# Shaping a nanobody against a DUF3501 protein

The starting design is a nanobody that lies across the helices and strands of a DUF3501 domain-containing protein from Pseudomonadota.

Target sequence: MPKDRRSITRDDIMDLADYELIRKDKRQESILAKKYSRLAIGPHAMITFESWDSMWLQIQEMLRIEKGGDEQLADELAAYNPMVPNGSELTATLMFEIENPERRDAFLRTIGGVESHIFLTIGNVRIAARPEQDVERTSASGKASAVHFLHFAMDDAALAAWHDAGNVAMVQITHPAYGHAALIGPETRNYLTRACL

Starting nanobody: QVQLVESGGGLVQAGGSLRLSCAASGRTDSIYSMAWFRRAPGKEREFVAAIRWISGSTYYTDSVKGRFTISRDHAKNTVSLQMNSLRPEDTAVYYCAAISWLGYSDEELVSWGQGTRVTVSA

Co-folded model of the target and the binder:
């Protein structure tokens, strides 16, 4: 990943008029990228790996919606830059998707602490997800959040394991009430190498 | 999709208070942010306040800072706007909005309520 694609700066942000001209194309690119950036982990969890491009698009869309100018821009950059991969990590949004509100609430109450049970495994290397610090994860009542913002930090050994195509890569959730894994296939792995590492 | 129903609008004298409420239903697990917008007569819709649904961080347009407070109630899936020290220039139709996380939906990110009218008399 290029060094200048490890954070989003003021200079990377288009003014609203220019963004409107390319918005349709950028939204379509995001949809196409999701074919490779998303994994289902069991029946209720979806993980989406984030990138410079996905965080940039989120910022541009929030500015377009709220039109808060330079003050909003500063806040958006501070909020989303932590989720831009730094070249030695994968970042992701994990969502628990249950449409019925009562069933969703009941489920989330069974998986309290799930944020400490999420792993990226690459061959024999196991990387625990680190939750984003400014986001509530499990409430005082023991109910897990439906949305989690995660970092999978990769030291030199993890990066070496990732680049070895002979190693199986997967994301695992190992909570007693929700145990599932999803393989990271070669197309997703190639995409993540290009977009995030 | 998310459905939104506003309530609490009305007529109030300058200096008075109103509390707007917005109930969300449907795919509320997709919500990243809940917001209030307003449209004054003859003007375009403008942002008023937002709350990030998970983190609870709040944002306000300058003209309402210190007077308006946005809050959420996860149990009821509602967002509220407490409007104090109201001025005639706060007169507008107020719209609730739900903004979905981009990674969740390929469709339109913003769901709008029908609006509730607030009139502030001198």
């Amino acid at each position: 990943m290029p060094k200048d694609r490890r954070s989003i700066t003021r200079d990377d942000i288009m003014d609203l008029a220019d963004y409107e001209l390319i918005r349709k194309d950028k939204r379509q690119e995001s949809i196409l990228a999701k074919k490779y950036s998303r994994l289902a982990i069991g029946p209720h969890a979806m993980i989406t790996f984030e990138s410079w491009d996905s965080m940039w698009l989120q910022i541009q869309e929030m500015l377009r919606i709220e039109k808060g100018g330079d003050e909003q821009l500063a806040d958006e950059l501070a909020a989303y830059n932590p989720m831009v991969p730094n070249g030695s990590e994968l970042t992701a949004t994990l969502m628990f998707e249950i449409e019925n509100p009562e069933r969703r609430d009941a489920f989330l109450r069974t998986i309290g602490g799930v944020e400490s049970h999420i792993f990226l495994t690459i061959g024999n290397v196991r990387i625990a997800a680190r939750p984003e610090q400014d986001v509530e994860r499990t409430s005082a009542s023991g109910k897990a959040s439906a949305v989690h913002f995660l970092h999978f930090a990769m030291d030199d050994a993890a990066l070496a394991a990732w680049h070895d195509a002979g190693n199986v890569a997967m994301v695992q959730i190992t909570h007693p009430a929700y145990g599932h894994a999803a393989l990271i296939g070669p197309e997703t792995r190639n995409y993540l190498t290009r977009a995030c590492l | 999709q998310v459905q939104l129903v506003e309530s609490g609008g009305g007529l109030v004298q300058a200096g008075g208070s109103l509390r707007l409420s917005c109930a969300a239903s449907g795919r509320t697990d997709s919500i990243y942010s809940m917001a209030w917008f307003r449209r004054a007569p003859g003007k375009e819709r403008e942002f008023v306040a937002a709350i990030r649904w998970i983190s609870g961080s709040t944002y306000y347009t300058d003209s309402v800072k210190g007077r308006f407070t946005i809050s959420r109630d996860h149990a009821k899936n509602t967002v509220s706007l407490q409007m104090n020290s109201l001025r005639p220039e706060d007169t507008a139709v107020y719209y609730c909005a739900a903004i979905s996380w981009l990674g969740y939906s390929d469709e339109e990110l913003v769901s709008w309520g029908q609006g509730t009218r607030v009139t502030v008399s001198a």

Numbering runs sequentially along each chain, without an antibody scheme. Of the three binding loops, CDR1 reaches the target's Glu99 and Arg104, CDR2 faces acidic Glu66 and Glu76, and CDR3 stretches from the helix carrying Gln58 to the strand carrying Met95.

Every structure and outcome here is a computer prediction, not a laboratory measurement. Each design is built on the running best and compared with it.

## CDR2 and the helical face

With S55N and Y59E in CDR2, predicted affinity decreases. Asn55 only grazes the target, while Glu59 replaces a ring resting on the target's Asp75 with a nearby negative charge. Repulsion is a plausible cause.

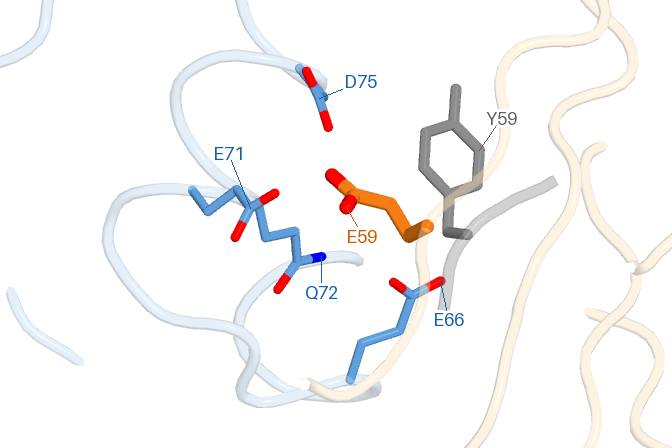
Y59E near target Glu71, Gln72 and Asp75, with the old side chain gray, the new one orange and target residues blue. The close-ups each come from a single predicted structure, whose polar contacts are dashed; the description keeps to bonds found in a majority of the models.

The CDR3 swaps L102S and V110W make a far poorer predicted binder. Leu102 had nestled against the target's Arg27, Leu57 and Gln58, and Val110 against Ile65. No reliable pose emerges, so contacts cannot explain the result.

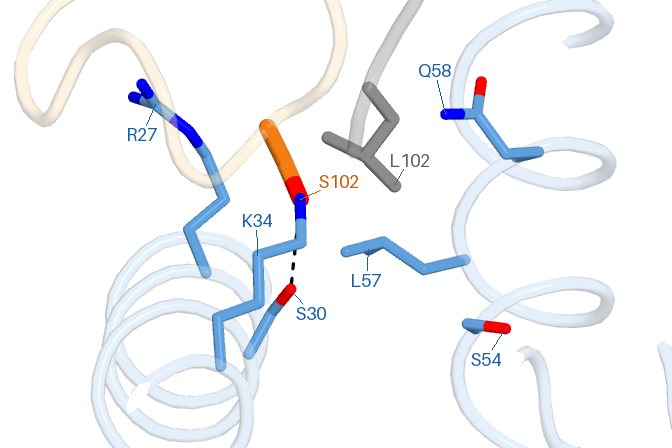
L102S among target Arg27, Lys34, Leu57 and Gln58.

Also in CDR3, D106S with L109I is predicted to bind worse. Serine keeps the backbone hydrogen bond to the target's Arg27 but cannot form aspartate's salt bridge to Lys34. Ile109 still touches the target's Ile65 but leaves Glu61. Either loss could matter.

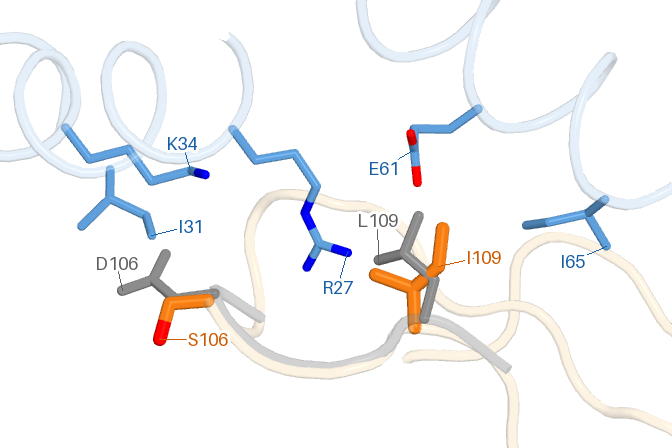
D106S and L109I beside target Arg27, Lys34, Glu61 and Ile65.

## Around the target's Met95

D29F in CDR1 and E108D in CDR3 give a far better predicted binder, which becomes the running best. Position 29 trades a salt bridge with the target's Arg104 for broad contact with Met95, Glu97, Ile98 and Glu99. The binder's Tyr104 also gains hydrogen bonds to the target backbone at Met46 and Thr48. Since Asp108 merely brushes the target, the new ring is the likelier contributor, though neither swap is tested alone.

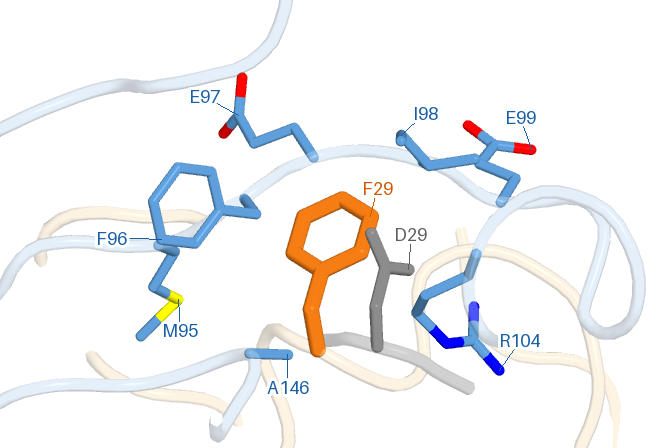
D29F beside target Met95, Glu97, Ile98, Glu99 and Arg104.

The modelled interface deteriorates sharply with R52G in CDR2 and L102F in CDR3. Glycine gives up arginine's salt bridges to the target's Glu66 and Glu76. The bulkier Phe102 shifts from the target's Leu57 toward Ser54 and Met55, losing a backbone hydrogen bond to Lys34, and the binder's Tyr104 comes away from target Thr48.

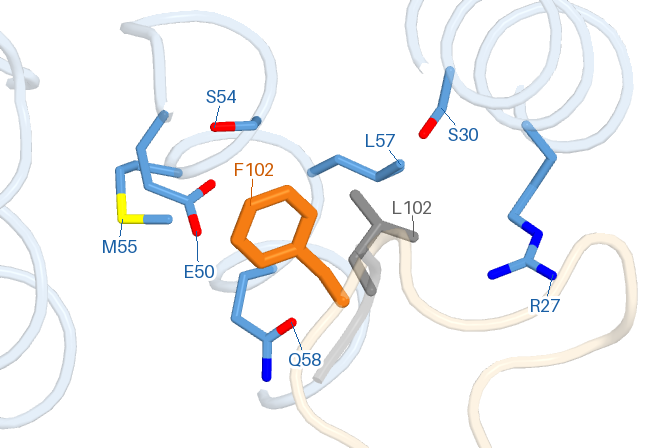
L102F among target Ser54, Met55, Leu57 and Gln58.

Predicted affinity also decreases steeply with W101L and L109D in CDR3. Tryptophan had spanned the target's Tyr80, Met95 and Phe149, whereas leucine reaches only Met95. Position 109 leaves the target's Glu61, an unwelcoming neighbour for aspartate.

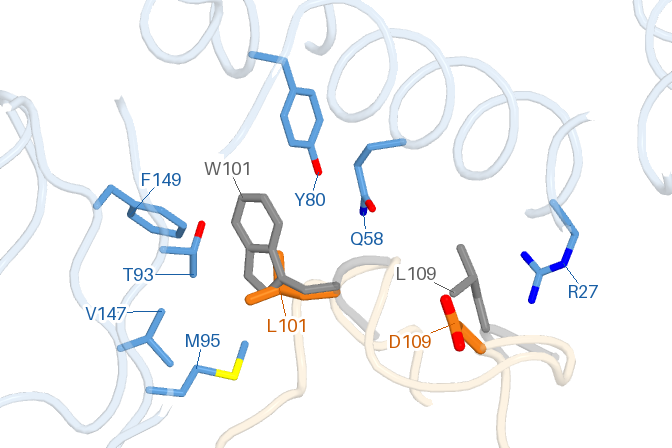
W101L and L109D with target Arg27, Tyr80, Met95 and Phe149.

Pairing W101L with S30I in CDR1 yields a poorer predicted binder. Ile30 makes fuller contact with the target's Met95 than serine did, but Leu101 again misses Tyr80 and Phe149. Extra packing next door apparently cannot replace the broad ring.

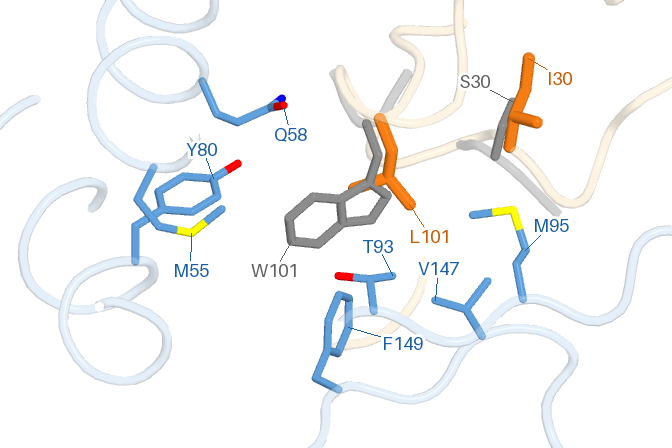
W101L and S30I near target Tyr80, Met95 and Phe149.

With F29Y and Y32V in CDR1, the modelled interface improves, and both swaps carry forward. Tyr29 stays on the target's Met95, Glu97 and Glu99, exchanging Ile98 for Arg104. Val32 keeps the target's Met62 but sheds hydrogen bonds to Glu76 and Tyr80. Meanwhile, the binder's Arg52 gains target Met62 and its Trp101 gains Met55, so the smaller valine may let neighbours settle closer.

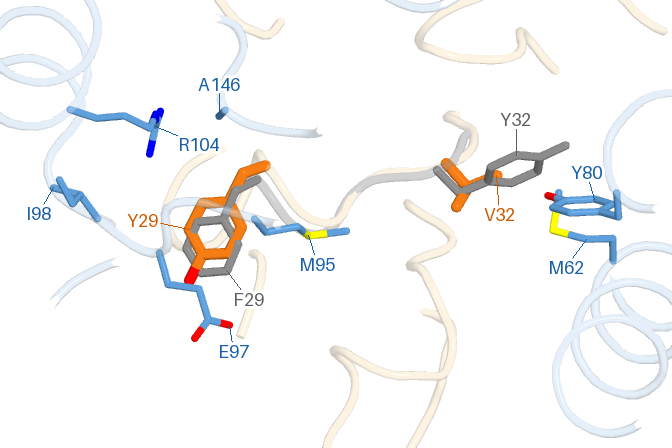
F29Y and Y32V with target Met62, Tyr80, Met95 and Arg104.

The design carrying Y29W and W101L is predicted to bind worse. Trp29 adds the target's Ile98 to tyrosine's contacts, but Leu101 surrenders Met55, Tyr80 and Phe149. The binder's Tyr104 also loses hydrogen bonds to the strands. These losses seem to outweigh any gain in CDR1.

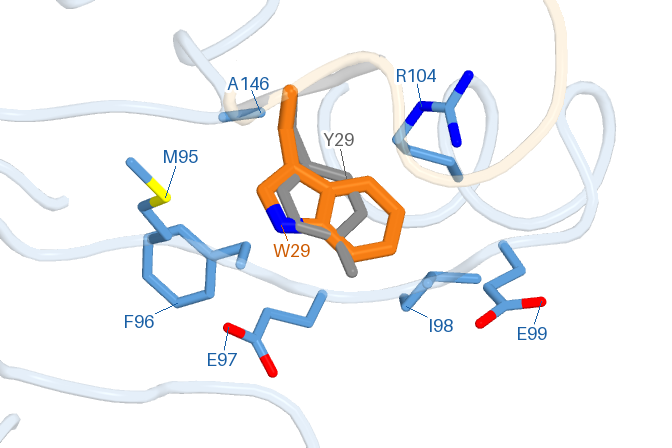
Y29W against target Met95, Glu97, Ile98 and Arg104.

## The strands and the neighbouring loop

R27Y in CDR1 and Y104F in CDR3 decrease predicted affinity. Tyr27 stays against the target's Glu99 but lacks arginine's salt bridge to Glu97. The binder's Tyr104 had hydrogen-bonded to target Met46, Thr48 and Thr93. Phenylalanine, which has no hydroxyl, retains only a contact with Met95.

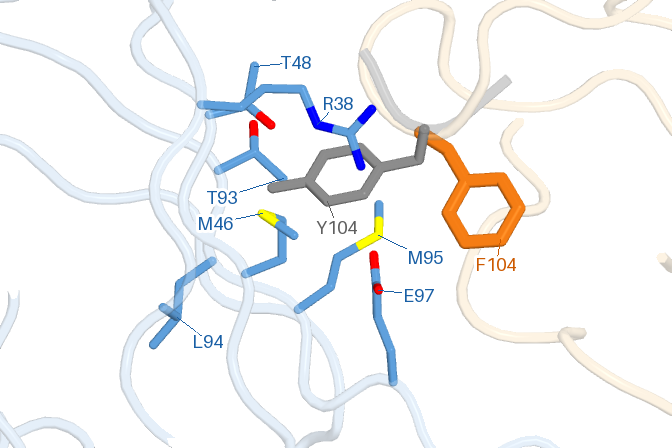
Y104F beside target Met46, Thr48, Thr93 and Met95.

When Y104F comes with R52L in CDR2, the modelled interface again deteriorates. This time the ring keeps its packing on the strands while the hydrogen bonds disappear, suggesting that the hydroxyl matters. However, Leu52 also forfeits the salt bridges to the target's Glu66 and Glu76, so the causes cannot be separated.

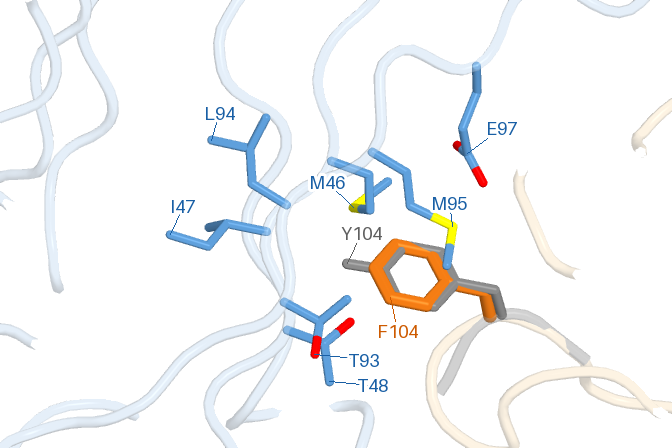
Y104F with target Met46, Ile47, Thr48, Thr93 and Met95.

G26Y and T28D in CDR1 produce a much poorer predicted binder. Tyr26 reaches the target's Pro101 and Arg104, where glycine made little contact, but Asp28 loses threonine's hydrogen bond to Arg104. The binder's Arg27 leaves target Glu97 and Glu99, and its Tyr29 leaves Met95, suggesting that CDR1 is displaced.

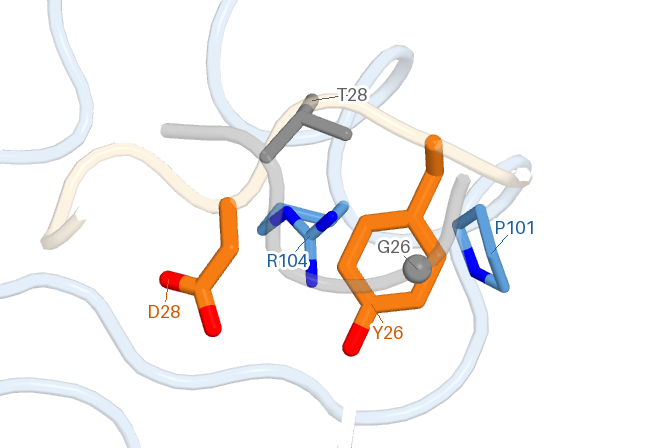
G26Y and T28D near target Pro101 and Arg104, with the old binder laid onto the new pose.

S30I with W101Y leaves predicted affinity about the same, and the running best stands. Ile30 again leans on the target's Met95. Tyr101 touches less than tryptophan but, unlike leucine, holds on to target Phe149. An aromatic ring may therefore supply much of what this site needs.

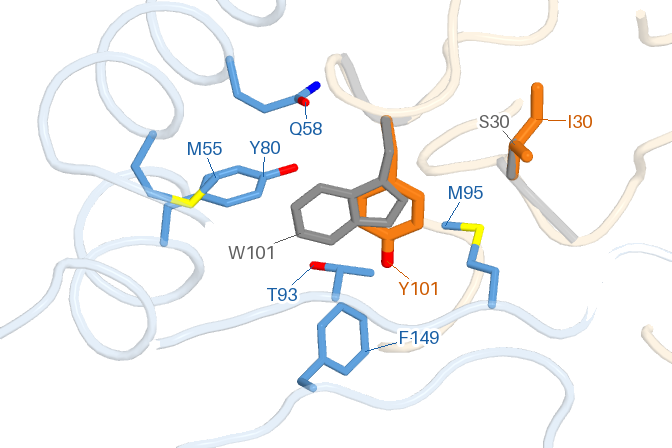
W101Y and S30I among target Met55, Tyr80, Met95 and Phe149.

With R27G and Y104D, the nanobody is predicted to bind worse. Gly27 makes a backbone hydrogen bond to the target's Glu99 but loses the Glu97 salt bridge. Asp104 abandons tyrosine's network on the strands to touch target Lys34 and pair with Arg38, apparently an inadequate exchange.

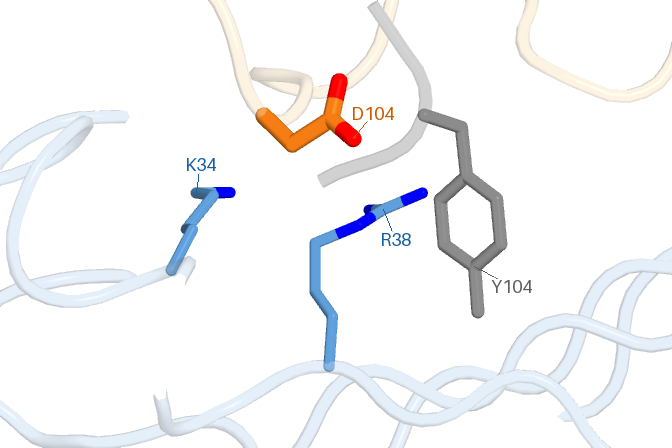
Y104D near target Lys34 and Arg38, with the old binder superimposed on the new pose.

## Helical contacts from Met62 to Tyr80

Predicted affinity increases with R27K in CDR1 and Y59L in CDR2, making this the running best. Lys27 keeps contact with the target's Glu99, though without the Glu97 salt bridge. Position 59 gives up a hydrogen bond to target Asp75 and lies against Glu71 and Gln72, whose side-chain carbons may suit leucine. The binder's Tyr29 also picks up target Ile98. These contacts do not clearly explain the gain.

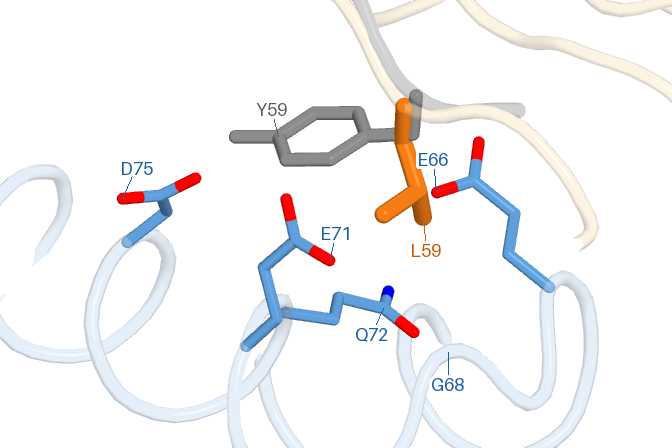
Y59L beside target Glu71, Gln72 and Asp75.

V32Y in CDR1 and V110K in CDR3 make the modelled interface deteriorate greatly. Tyr32 recovers its hydrogen bonds to the target's Glu76 and Tyr80, yet the binder's Tyr29 loses target Met95 and its Arg52 loses Met62. Lys110 still touches the target's Ile65, bringing a charge to a hydrophobic contact. Crowding, that charge or both could be responsible.

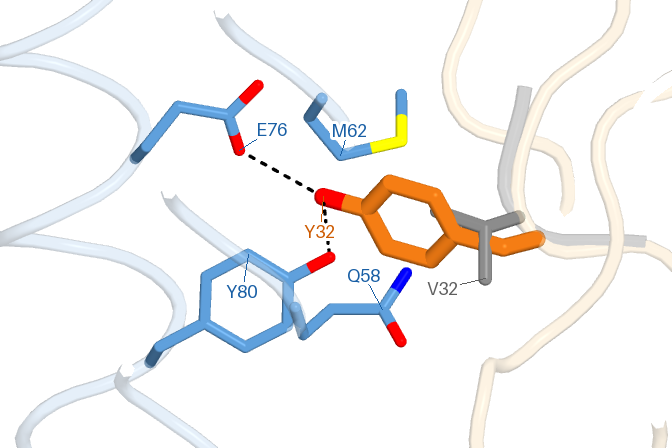
V32Y among target Gln58, Met62, Glu76 and Tyr80.

## The aromatic contacts on the sheet

Y29F together with W101L is a poorer predicted binder. Phe29 keeps the target's Met95 and Glu97 but drops Ile98 and Glu99. Leu101 gains target Gln58 while losing Met55, Tyr80 and Phe149. Every design with this leucine has fared worse, which implicates it even though it always has a companion swap.

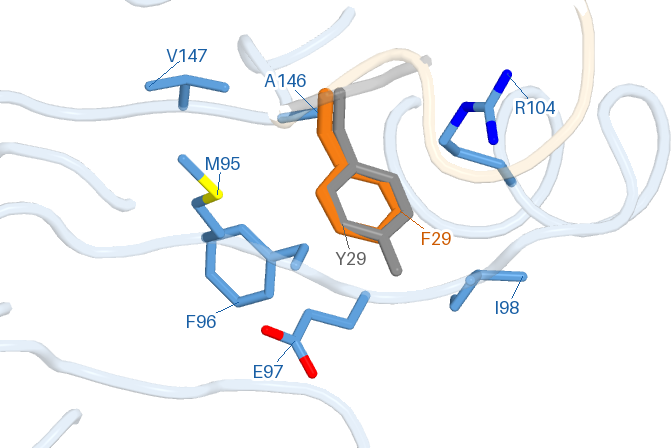
Y29F near target Met95, Glu97, Ile98 and Arg104.

Y29K and Y104T bring a large decrease in predicted affinity. Lys29 leaves the target's Met95 to Glu99 stretch for Val147 and a salt bridge with Glu136. Thr104 touches only target Met95, probably being too short to make tyrosine's hydrogen bonds.

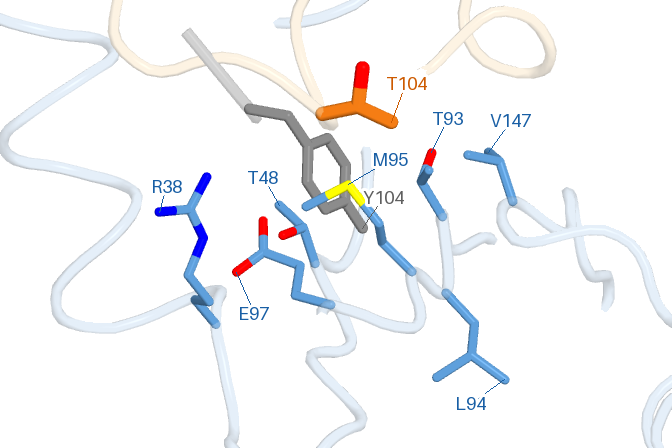
Y104T beside target Thr48, Thr93 and Met95.

## What this target wants

The best design overall is the one produced by R27K and Y59L. It differs from the start by R27K, D29Y, Y32V, Y59L and E108D, has a confidently modelled interface, and is predicted to bind far better.

Final sequence: QVQLVESGGGLVQAGGSLRLSCAASGKTYSIVSMAWFRRAPGKEREFVAAIRWISGSTLYTDSVKGRFTISRDHAKNTVSLQMNSLRPEDTAVYYCAAISWLGYSDEDLVSWGQGTRVTVSA

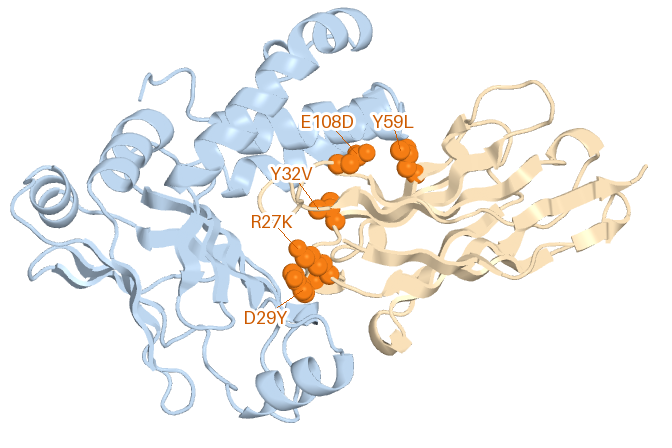
The whole final complex, with the target pale blue, the binder pale orange and side chains that differ from the start as orange spheres.

The predictions favor three aromatic binder residues around the target's Met95, although paired swaps make each preference an inference. Position 29 suits a ring lying along the target's Glu97 to Glu99 loop. Position 101 suits tryptophan, or perhaps tyrosine, reaching target Phe149. Position 104 suits tyrosine, which both packs against and hydrogen-bonds to target Met46, Thr48 and Thr93.

On the helical side, the favored binder keeps Arg52 paired with target Glu66 and Glu76, and has aliphatic side chains at 32, 59, 102, 109 and 110. In CDR1, it retains Gly26, a positive residue at 27, and Thr28 bonded to target Arg104.

The predictions argue against replacing the three rings with nonaromatic side chains, removing Arg52, or putting acids at binder positions 59 and 109, beside the target's own. In these models, a new salt bridge does not make up for a lost aromatic anchor.